# Antibody mutations against the ATP synthase F1 epsilon subunit

Target, the ATP synthase F1 epsilon subunit from the canis group: MKYLSVEFITPDAFLEVTNVLSITSYTVDGEFVILPGHEKYIIELRSGIIKLKVDTGLSLFYILNPILKVDLYNCKILANQFINACDVNAVILKKYKQDIEKILHCISDKALLKMAQMQLNFINQIVS

Starting antibody Fv, with VH and VL each numbered sequentially: VH: EVQLVESGGGLVQPGGSLRLSCAASGFSVSERVIHWVRQAPGKGLEWVAAISLSSGRTYYADSVKGRFTISADTSKNTAYLQMNSLRAEDTAVYYCSRTVHENGLGVWGQGTLVTVSS VL: DIQMTQSPSSLSASVGDRVTITCRASQDVGSYLAWYQQKPGKAPKLLIYSASNLQSGVPSRFSGSRSGTDFTLTISSLQPEDFATYYCQQQARKPWTFGQGTKVEIK

In silico complex, binder last:
Amino acid sequence: MKYLSVEFITPDAFLEVTNVLSITSYTVDGEFVILPGHEKYIIELRSGIIKLKVDTGLSLFYILNPILKVDLYNCKILANQFINACDVNAVILKKYKQDIEKILHCISDKALLKMAQMQLNFINQIVS
Amino acid sequence: EVQLVESGGGLVQPGGSLRLSCAASGFSVSERVIHWVRQAPGKGLEWVAAISLSSGRTYYADSVKGRFTISADTSKNTAYLQMNSLRAEDTAVYYCSRTVHENGLGVWGQGTLVTVSS
Amino acid sequence: DIQMTQSPSSLSASVGDRVTITCRASQDVGSYLAWYQQKPGKAPKLLIYSASNLQSGVPSRFSGSRSGTDFTLTISSLQPEDFATYYCQQQARKPWTFGQGTKVEIK
Repeated sequence: MKYLSVEFITPDAFLEVTNVLSITSYTVDGEFVILPGHEKYIIELRSGIIKLKVDTGLSLFYILNPILKVDLYNCKILANQFINACDVNAVILKKYKQDIEKILHCISDKALLKMAQMQLNFINQIVS
Repeated sequence: EVQLVESGGGLVQPGGSLRLSCAASGFSVSERVIHWVRQAPGKGLEWVAAISLSSGRTYYADSVKGRFTISADTSKNTAYLQMNSLRAEDTAVYYCSRTVHENGLGVWGQGTLVTVSS
Repeated sequence: DIQMTQSPSSLSASVGDRVTITCRASQDVGSYLAWYQQKPGKAPKLLIYSASNLQSGVPSRFSGSRSGTDFTLTISSLQPEDFATYYCQQQARKPWTFGQGTKVEIK
């Protein structure tokens, strides 16, 4: 068994990516590479880019607040949001940003305000 | 050789129950997300449910939530769809399927017919 | 829910014709769209995944493309074995909805 199966999971979606040869991800302490057969491990990753090497090339994803769990050949990435880099659409992201900005001044709960600000920062990172 | 084989279809009265099986070979049901997709006679395809054993998550279409339960048994390498409180609109061929690429459903069973009729 | 609207619902064409089937998503689905072929009495067969990638074993006369939320399946030169119904499916958000299908009939 020389492949990982990777599942990206958010509250409203999942994406299963198979035939993954390696995962390159990033923590606050630096780069973290996962290969098939990796021992059981759970780690919080930095928001940003994650790289999946697949049979057909390289898949790049932007991920927000990811937690990675691996057990041998199965990898789960739980995140608030993920976007394949090929699917980035600046018009749609600008509209999403504007929608968040419209409600930002109405948010009185500190946890919700922090979440809204994190989403704005994530969008700005993708479109910059 | 990767295969899926459905079984357990048949004729059932409204309000009745039926359990479908999806036997997998050539891979473990714990390694892939398994989907159920149905097709009413002469109609299009409708996604029904999915199970990921690796993440411990199950997913359902609104039309079947609360009535259908998807599960799997790794010792038998089989996924199941328990269908309760069946209605006439549940009449369909039920397919189980597995992804091959980025959620693309590339492995399908032959289907099993469920007929809900008084 | 994301609705997938296919057009046309049916068409008739001759062998050798170029056939185009479209599928429009009600919301952005990125490239997470698949195309399937289904013949009577058979399970669906995956043709295209991720909008434009040809599945292994599928003839090169099949292709897929995306423009925003509009997706196109093209058969460059229709063959007798291409008589079937074609479905798109979005795979971006649950529930993973199918289009209503397009029946292709050979004259």

All structures and binding outcomes here are computed rather than measured.

## Mutant 1

Q: VH His101 grazes target Thr18 and Asn19, and VH Glu102 grazes target Leu15, Glu16 and Ser59. What follows from mutating His101 to Gln and Glu102 to Phe?

A: The pair is predicted to strengthen binding and is kept. Gln101 contacts target Val17 and hydrogen-bonds to the side chain and backbone of Thr18. Phe102 rests on target Leu15 and Val17, forming a backbone hydrogen bond with Glu16. This nonpolar patch probably suits a ring better than a carboxylate, though neither mutation is tested alone.

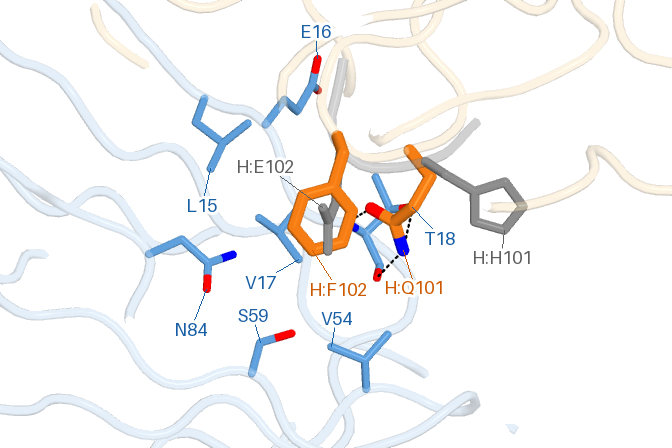
VH His101 to Gln and Glu102 to Phe (old side chains gray, new orange), with target Leu15 through Thr18 (blue). Only one of the repeated predictions is pictured each time, with dashes for its possible hydrogen bonds; a bond that most other predictions lack is treated as absent in the text.

## Mutant 2

Q: VH Gln101 hydrogen-bonds to target Thr18, and VL Ser31 to target Asp87. How do Gln101 to Val and Ser31 to Arg fare?

A: They are predicted to impair binding severely and are dropped. Val101 only brushes target Glu16 and Thr18. Arg31 lies against target Cys86 and Asp87, keeping the backbone hydrogen bond but not serine's side-chain one. Lost hydrogen bonding at either site could be responsible.

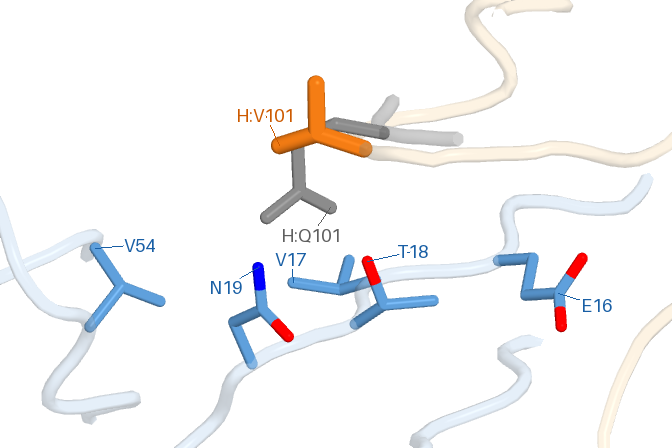
VH Gln101 to Val, with target Glu16 through Asn19.

## Mutant 3

Q: VH Tyr59 leans on target Phe14, while VL Ser31 hydrogen-bonds to target Asp87. What do Tyr59 to Met and Ser31 to Tyr do?

A: This mutant is predicted to be deleterious and is set aside. Met59 has no lasting target contact, and VL Lys94 stops packing against target Asp12. Tyr31 meets target Cys86 and Asp87 without a side-chain hydrogen bond. That missing bond or poorer coverage of target Phe14 may matter.

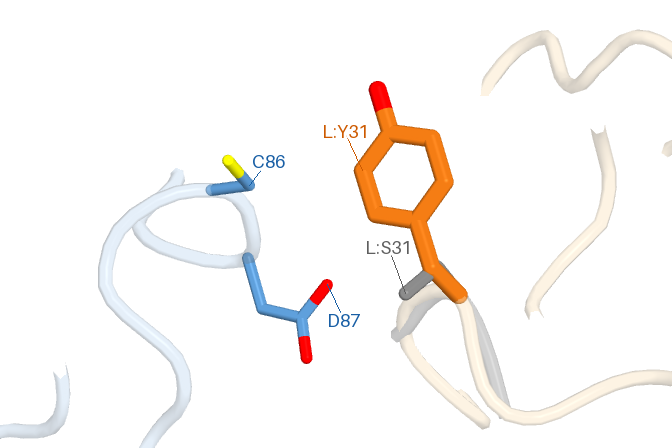
VL Ser31 to Tyr, with target Cys86 and Asp87.

## Mutant 4

Q: VH Arg57 touches target Ile9, and VL Lys94 meets target Asp12 through packing and a backbone hydrogen bond. What about Arg57 to Leu with Lys94 to Arg?

A: The combination is predicted to improve binding and becomes the best design so far. Leu57 stays on target Ile9, plausibly a better hydrophobic match. Arg94 keeps touching target Asp12 and hydrogen-bonds to the Pro11 backbone, while VL Arg93 gains a salt bridge to target Asp12. Either mutation may supply the benefit.

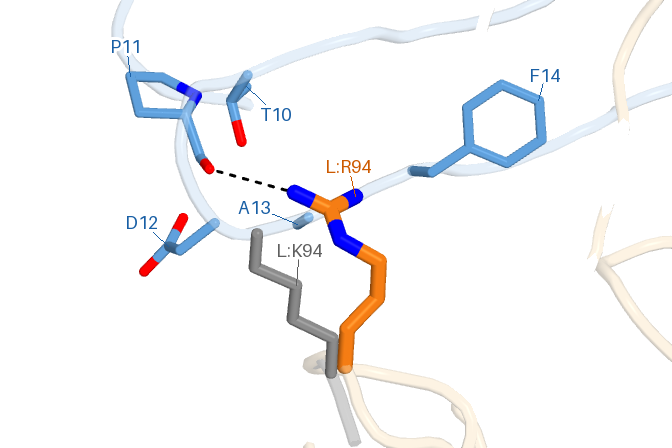
VL Lys94 to Arg, with target Thr10 through Phe14.

## Mutant 5

Q: VH Phe102 covers target Leu15 and Val17, and VL Arg94 engages target Pro11 and Asp12. What happens with Phe102 to Gly and Arg94 to Ser?

A: These mutations are predicted to destabilize the complex greatly, so neither is kept. No reliable binding arrangement emerges, leaving the new contacts unknown. Such small residues presumably cannot replace the larger ones' packing.

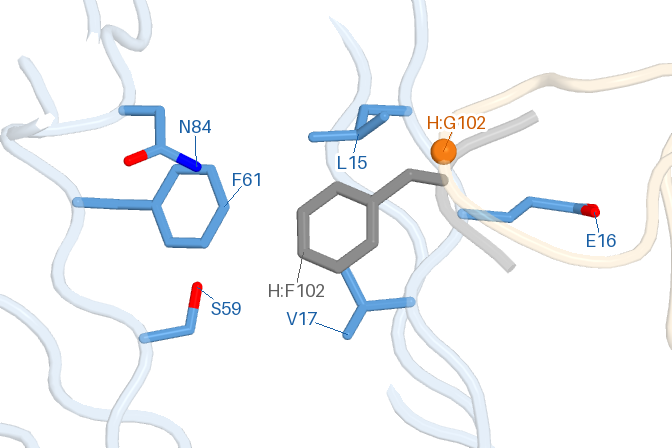
VH Phe102 to Gly, with target Leu15, Glu16 and Val17.

## Mutant 6

Q: VH Gln101 hydrogen-bonds to target Thr18, and VH Phe102 sits on target Leu15 and Val17. How do Gln101 to Arg and Phe102 to Met compare?

A: The exchange is predicted to be neutral and is not adopted. Arg101 instead contacts target Asn19 and forms a salt bridge with Asp55, while Met102 still covers target Leu15 and Val17. A long polar residue followed by a sizeable hydrophobic one seems sufficient.

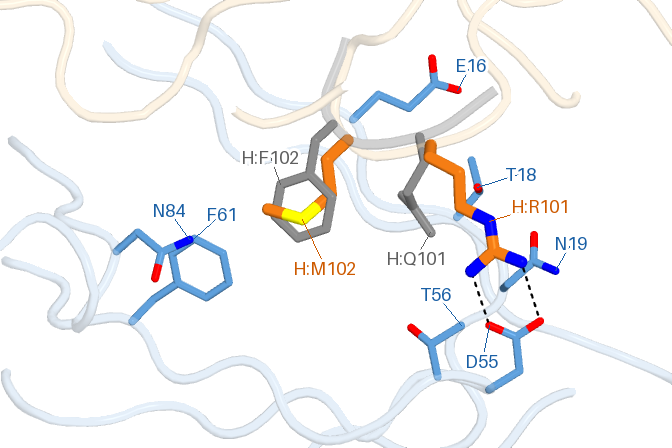
VH Gln101 to Arg and Phe102 to Met, with target Glu16, Thr18, Asn19 and Asp55.

## Mutant 7

Q: VH Ser52 hydrogen-bonds to target Glu7, and VL Arg94 holds target Pro11 and Asp12. What results from Ser52 to Arg and Arg94 to Tyr?

A: The mutant is predicted to weaken binding sharply and is discarded. Arg52 forms salt bridges with target Glu7 and Glu16, but VH Val33 loses its packing and backbone hydrogen bond with that same Glu16. Tyr94 merely skims target Phe14. The new charge pairs apparently cannot offset the lost contacts.

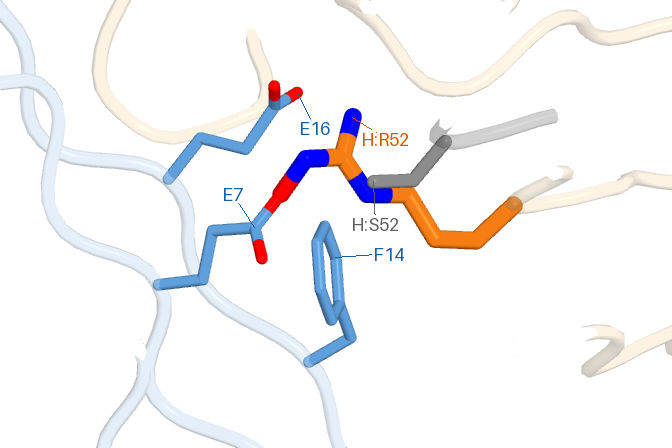
VH Ser52 to Arg, with target Glu7, Phe14 and Glu16.

## Mutant 8

Q: VH Ser52 and Thr99 hydrogen-bond to target Glu7 and Glu16, respectively. What is the effect of Ser52 to Lys and Thr99 to Lys?

A: Together they are predicted to be strongly deleterious and are rejected. The modelled complex is too uncertain to assign contacts. Despite complementary charges, lysines may be too long for sites that suit small hydroxyl side chains.

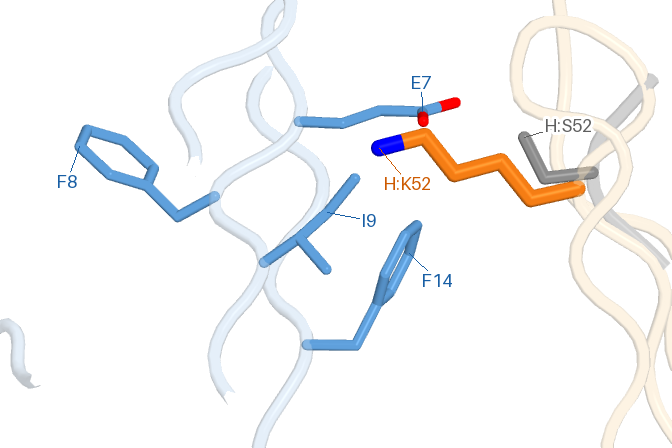
VH Ser52 to Lys, overlaid on the earlier design's pose, with target Glu7, Ile9 and Phe14.

## Mutant 9

Q: VH Asn103 touches target Leu15 and hydrogen-bonds to the backbone of Phe14 and Glu16. VL Ala92 grazes target Asp12 and Ala13. How do Asn103 to Tyr and Ala92 to Thr fare?

A: They are predicted to impair binding greatly and are not retained. The antibody cannot be placed with confidence. Losing asparagine's amide, which can both donate to and accept from a strand's backbone, is a plausible cause, though Thr92 may contribute.

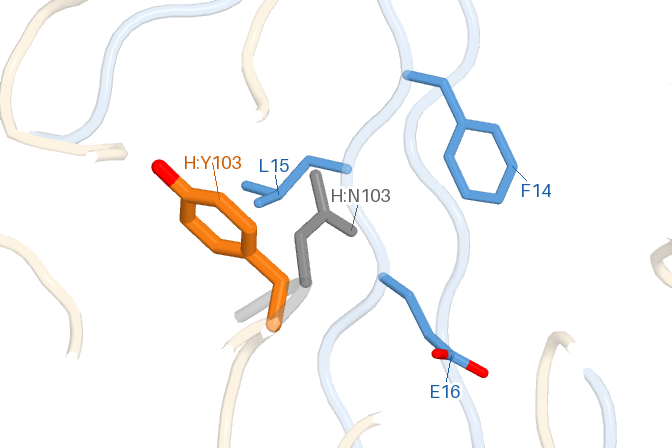
VH Asn103 to Tyr, with target Phe14, Leu15 and Glu16.

## Mutant 10

Q: VH Glu31 lightly touches target Ser5 and Glu16, and VL Leu33 has no persistent target contact. What do Glu31 to Arg and Leu33 to Arg do?

A: The pair is predicted to be beneficial and is carried forward. VH Arg31 only skims target Ser5, Glu16, Tyr73 and Asn74, and VL Arg33 remains unengaged. Among other shifts, VH Arg32 gains a salt bridge to target Glu16. Removing a nearby negative charge may favor that bridge, but the mutated residues' own contacts do not explain the gain.

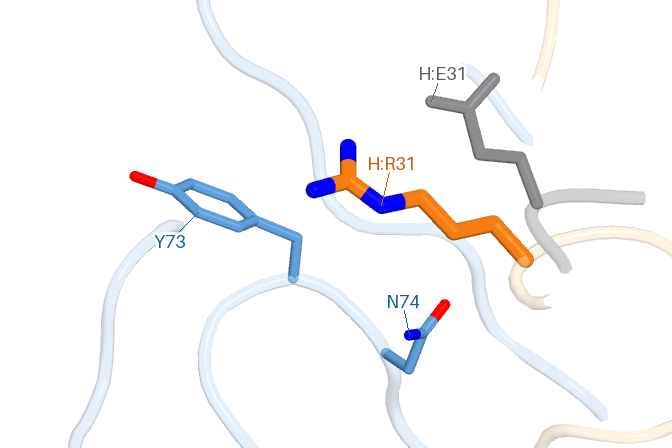
VH Glu31 to Arg, with target Tyr73 and Asn74.

## Mutant 11

Q: VH Gly104 makes no consistent target contact, and VL Gly30 just reaches target Asp87. What follows from Gly104 to Ser and Gly30 to Ser?

A: This mutant is predicted to destabilize the complex and is dropped. Ser30 settles against target Asp87, while Ser104 stays unengaged. Although some contacts form elsewhere, VH Arg32 loses its bridge to target Glu16, and VH Ser54 its hydrogen bond to target Lys76. Replacing glycine may alter a loop's shape.

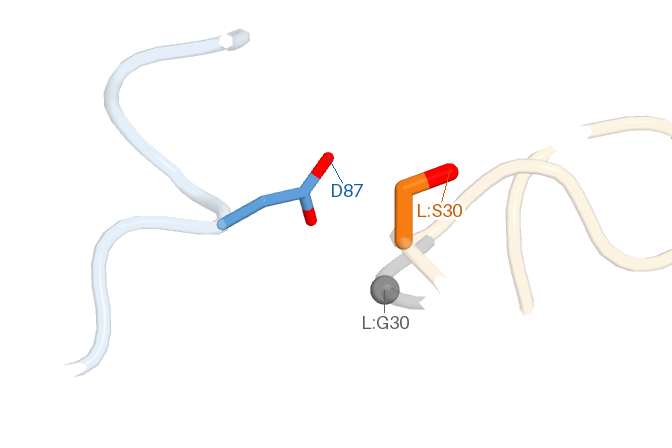
VL Gly30 to Ser, with target Asp87.

## Mutant 12

Q: The VH Val100 backbone hydrogen-bonds to target Thr18, and VL Gly30 grazes target Asp87. What about Val100 to Ala with Gly30 to Ser?

A: Binding is predicted to stay about the same, so the best design so far stands. Ala100 preserves the backbone bond, and Ser30 again meets target Asp87. Its apparent tolerance here suggests that VH Ser104 was the liability in mutant 11.

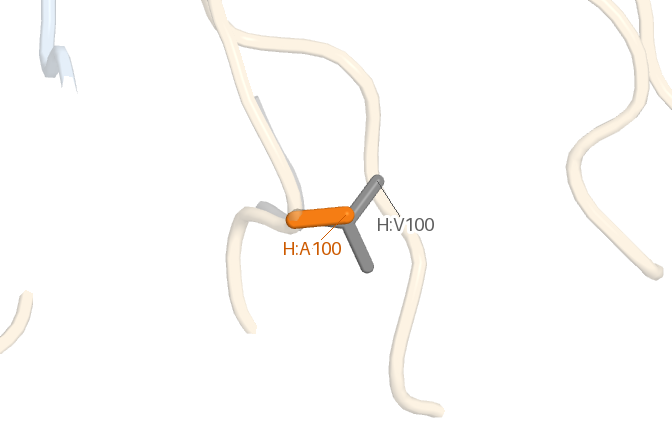
VH Val100 to Ala, with no target residue near enough to show.

## Mutant 13

Q: VH Val33 touches target Glu16 and hydrogen-bonds to it through its own backbone. VH Gln101 engages target Val17 and Thr18. How do Val33 to Pro and Gln101 to Gly fare?

A: They are predicted to weaken binding substantially and are discarded. Pro33 contacts target Phe14 and Glu16 but has no backbone NH to donate. Gly101 holds target Thr18 only through its backbone. Either loss of hydrogen bonding could explain the decline.

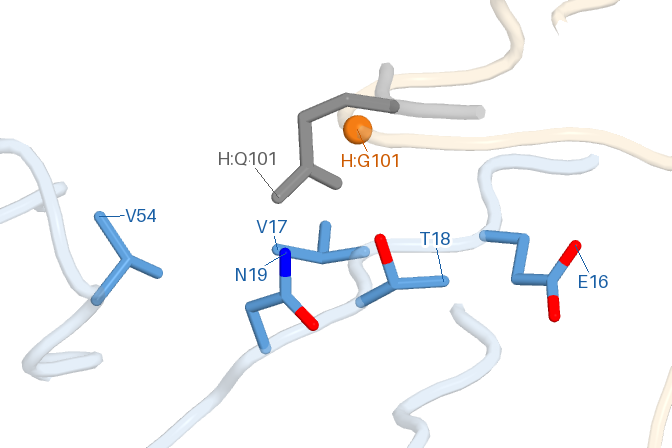
VH Gln101 to Gly, with target Glu16 through Asn19.

## Mutant 14

Q: VH Thr58 lacks lasting target contact, while the VH Val100 backbone bonds to target Thr18. What happens with Thr58 to Ile and Val100 to Ala?

A: The mutations are predicted to be neutral and are not adopted. Ile58 stays off the target, and Ala100 keeps the backbone bond. Neither side chain appears to contribute much.

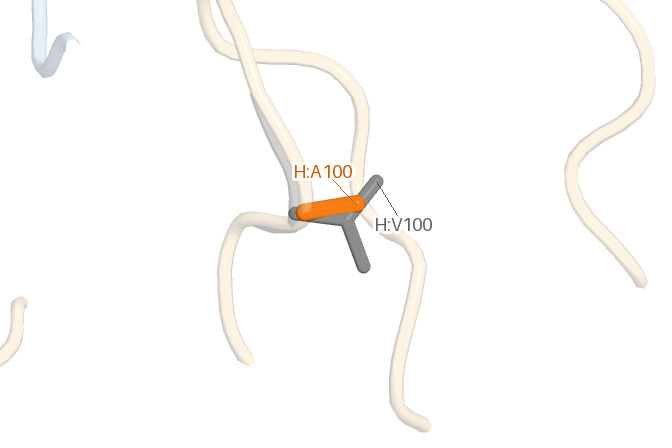
VH Val100 to Ala, with no target residue within drawing range.

## The best design and its lessons

Mutant 10 is the best overall, predicted to bind far better than the start through a confidently modelled interface. It carries VH Glu31 to Arg, Arg57 to Leu, His101 to Gln and Glu102 to Phe, plus VL Leu33 to Arg and Lys94 to Arg.

Final sequence: VH: EVQLVESGGGLVQPGGSLRLSCAASGFSVSRRVIHWVRQAPGKGLEWVAAISLSSGLTYYADSVKGRFTISADTSKNTAYLQMNSLRAEDTAVYYCSRTVQFNGLGVWGQGTLVTVSS VL: DIQMTQSPSSLSASVGDRVTITCRASQDVGSYRAWYQQKPGKAPKLLIYSASNLQSGVPSRFSGSRSGTDFTLTISSLQPEDFATYYCQQQARRPWTFGQGTKVEIK

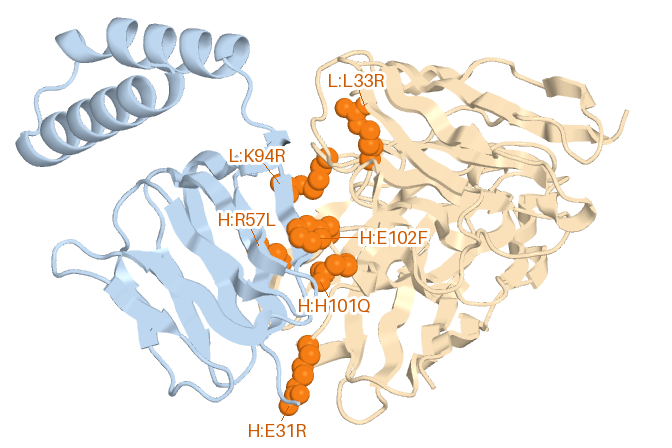
The final complex, with the target pale blue, the antibody pale orange and mutated side chains as orange spheres.

The predictions favor a binder that follows target Phe14 through Thr18, using a long polar residue at VH 101, a sizeable hydrophobic one at VH 102 and asparagine at VH 103. VH His35, VH Tyr59 and VL Trp96 supply rings around target Phe14, and VH Leu57 covers target Ile9.

For the target's acidic residues, they favor small hydroxyl side chains at VH 52, VH 99 and VL 31, alongside arginines at VH 32 and VL 66, 93 and 94. Arginines at VH 31 and VL 33 may help indirectly.

With the caveat that every mutation had a partner, the predictions argue against bulky replacements for those hydroxyl residues, even with complementary charge. They also disfavor proline at VH 33, glycine at VH 101 or 102, and replacing VH Gly104.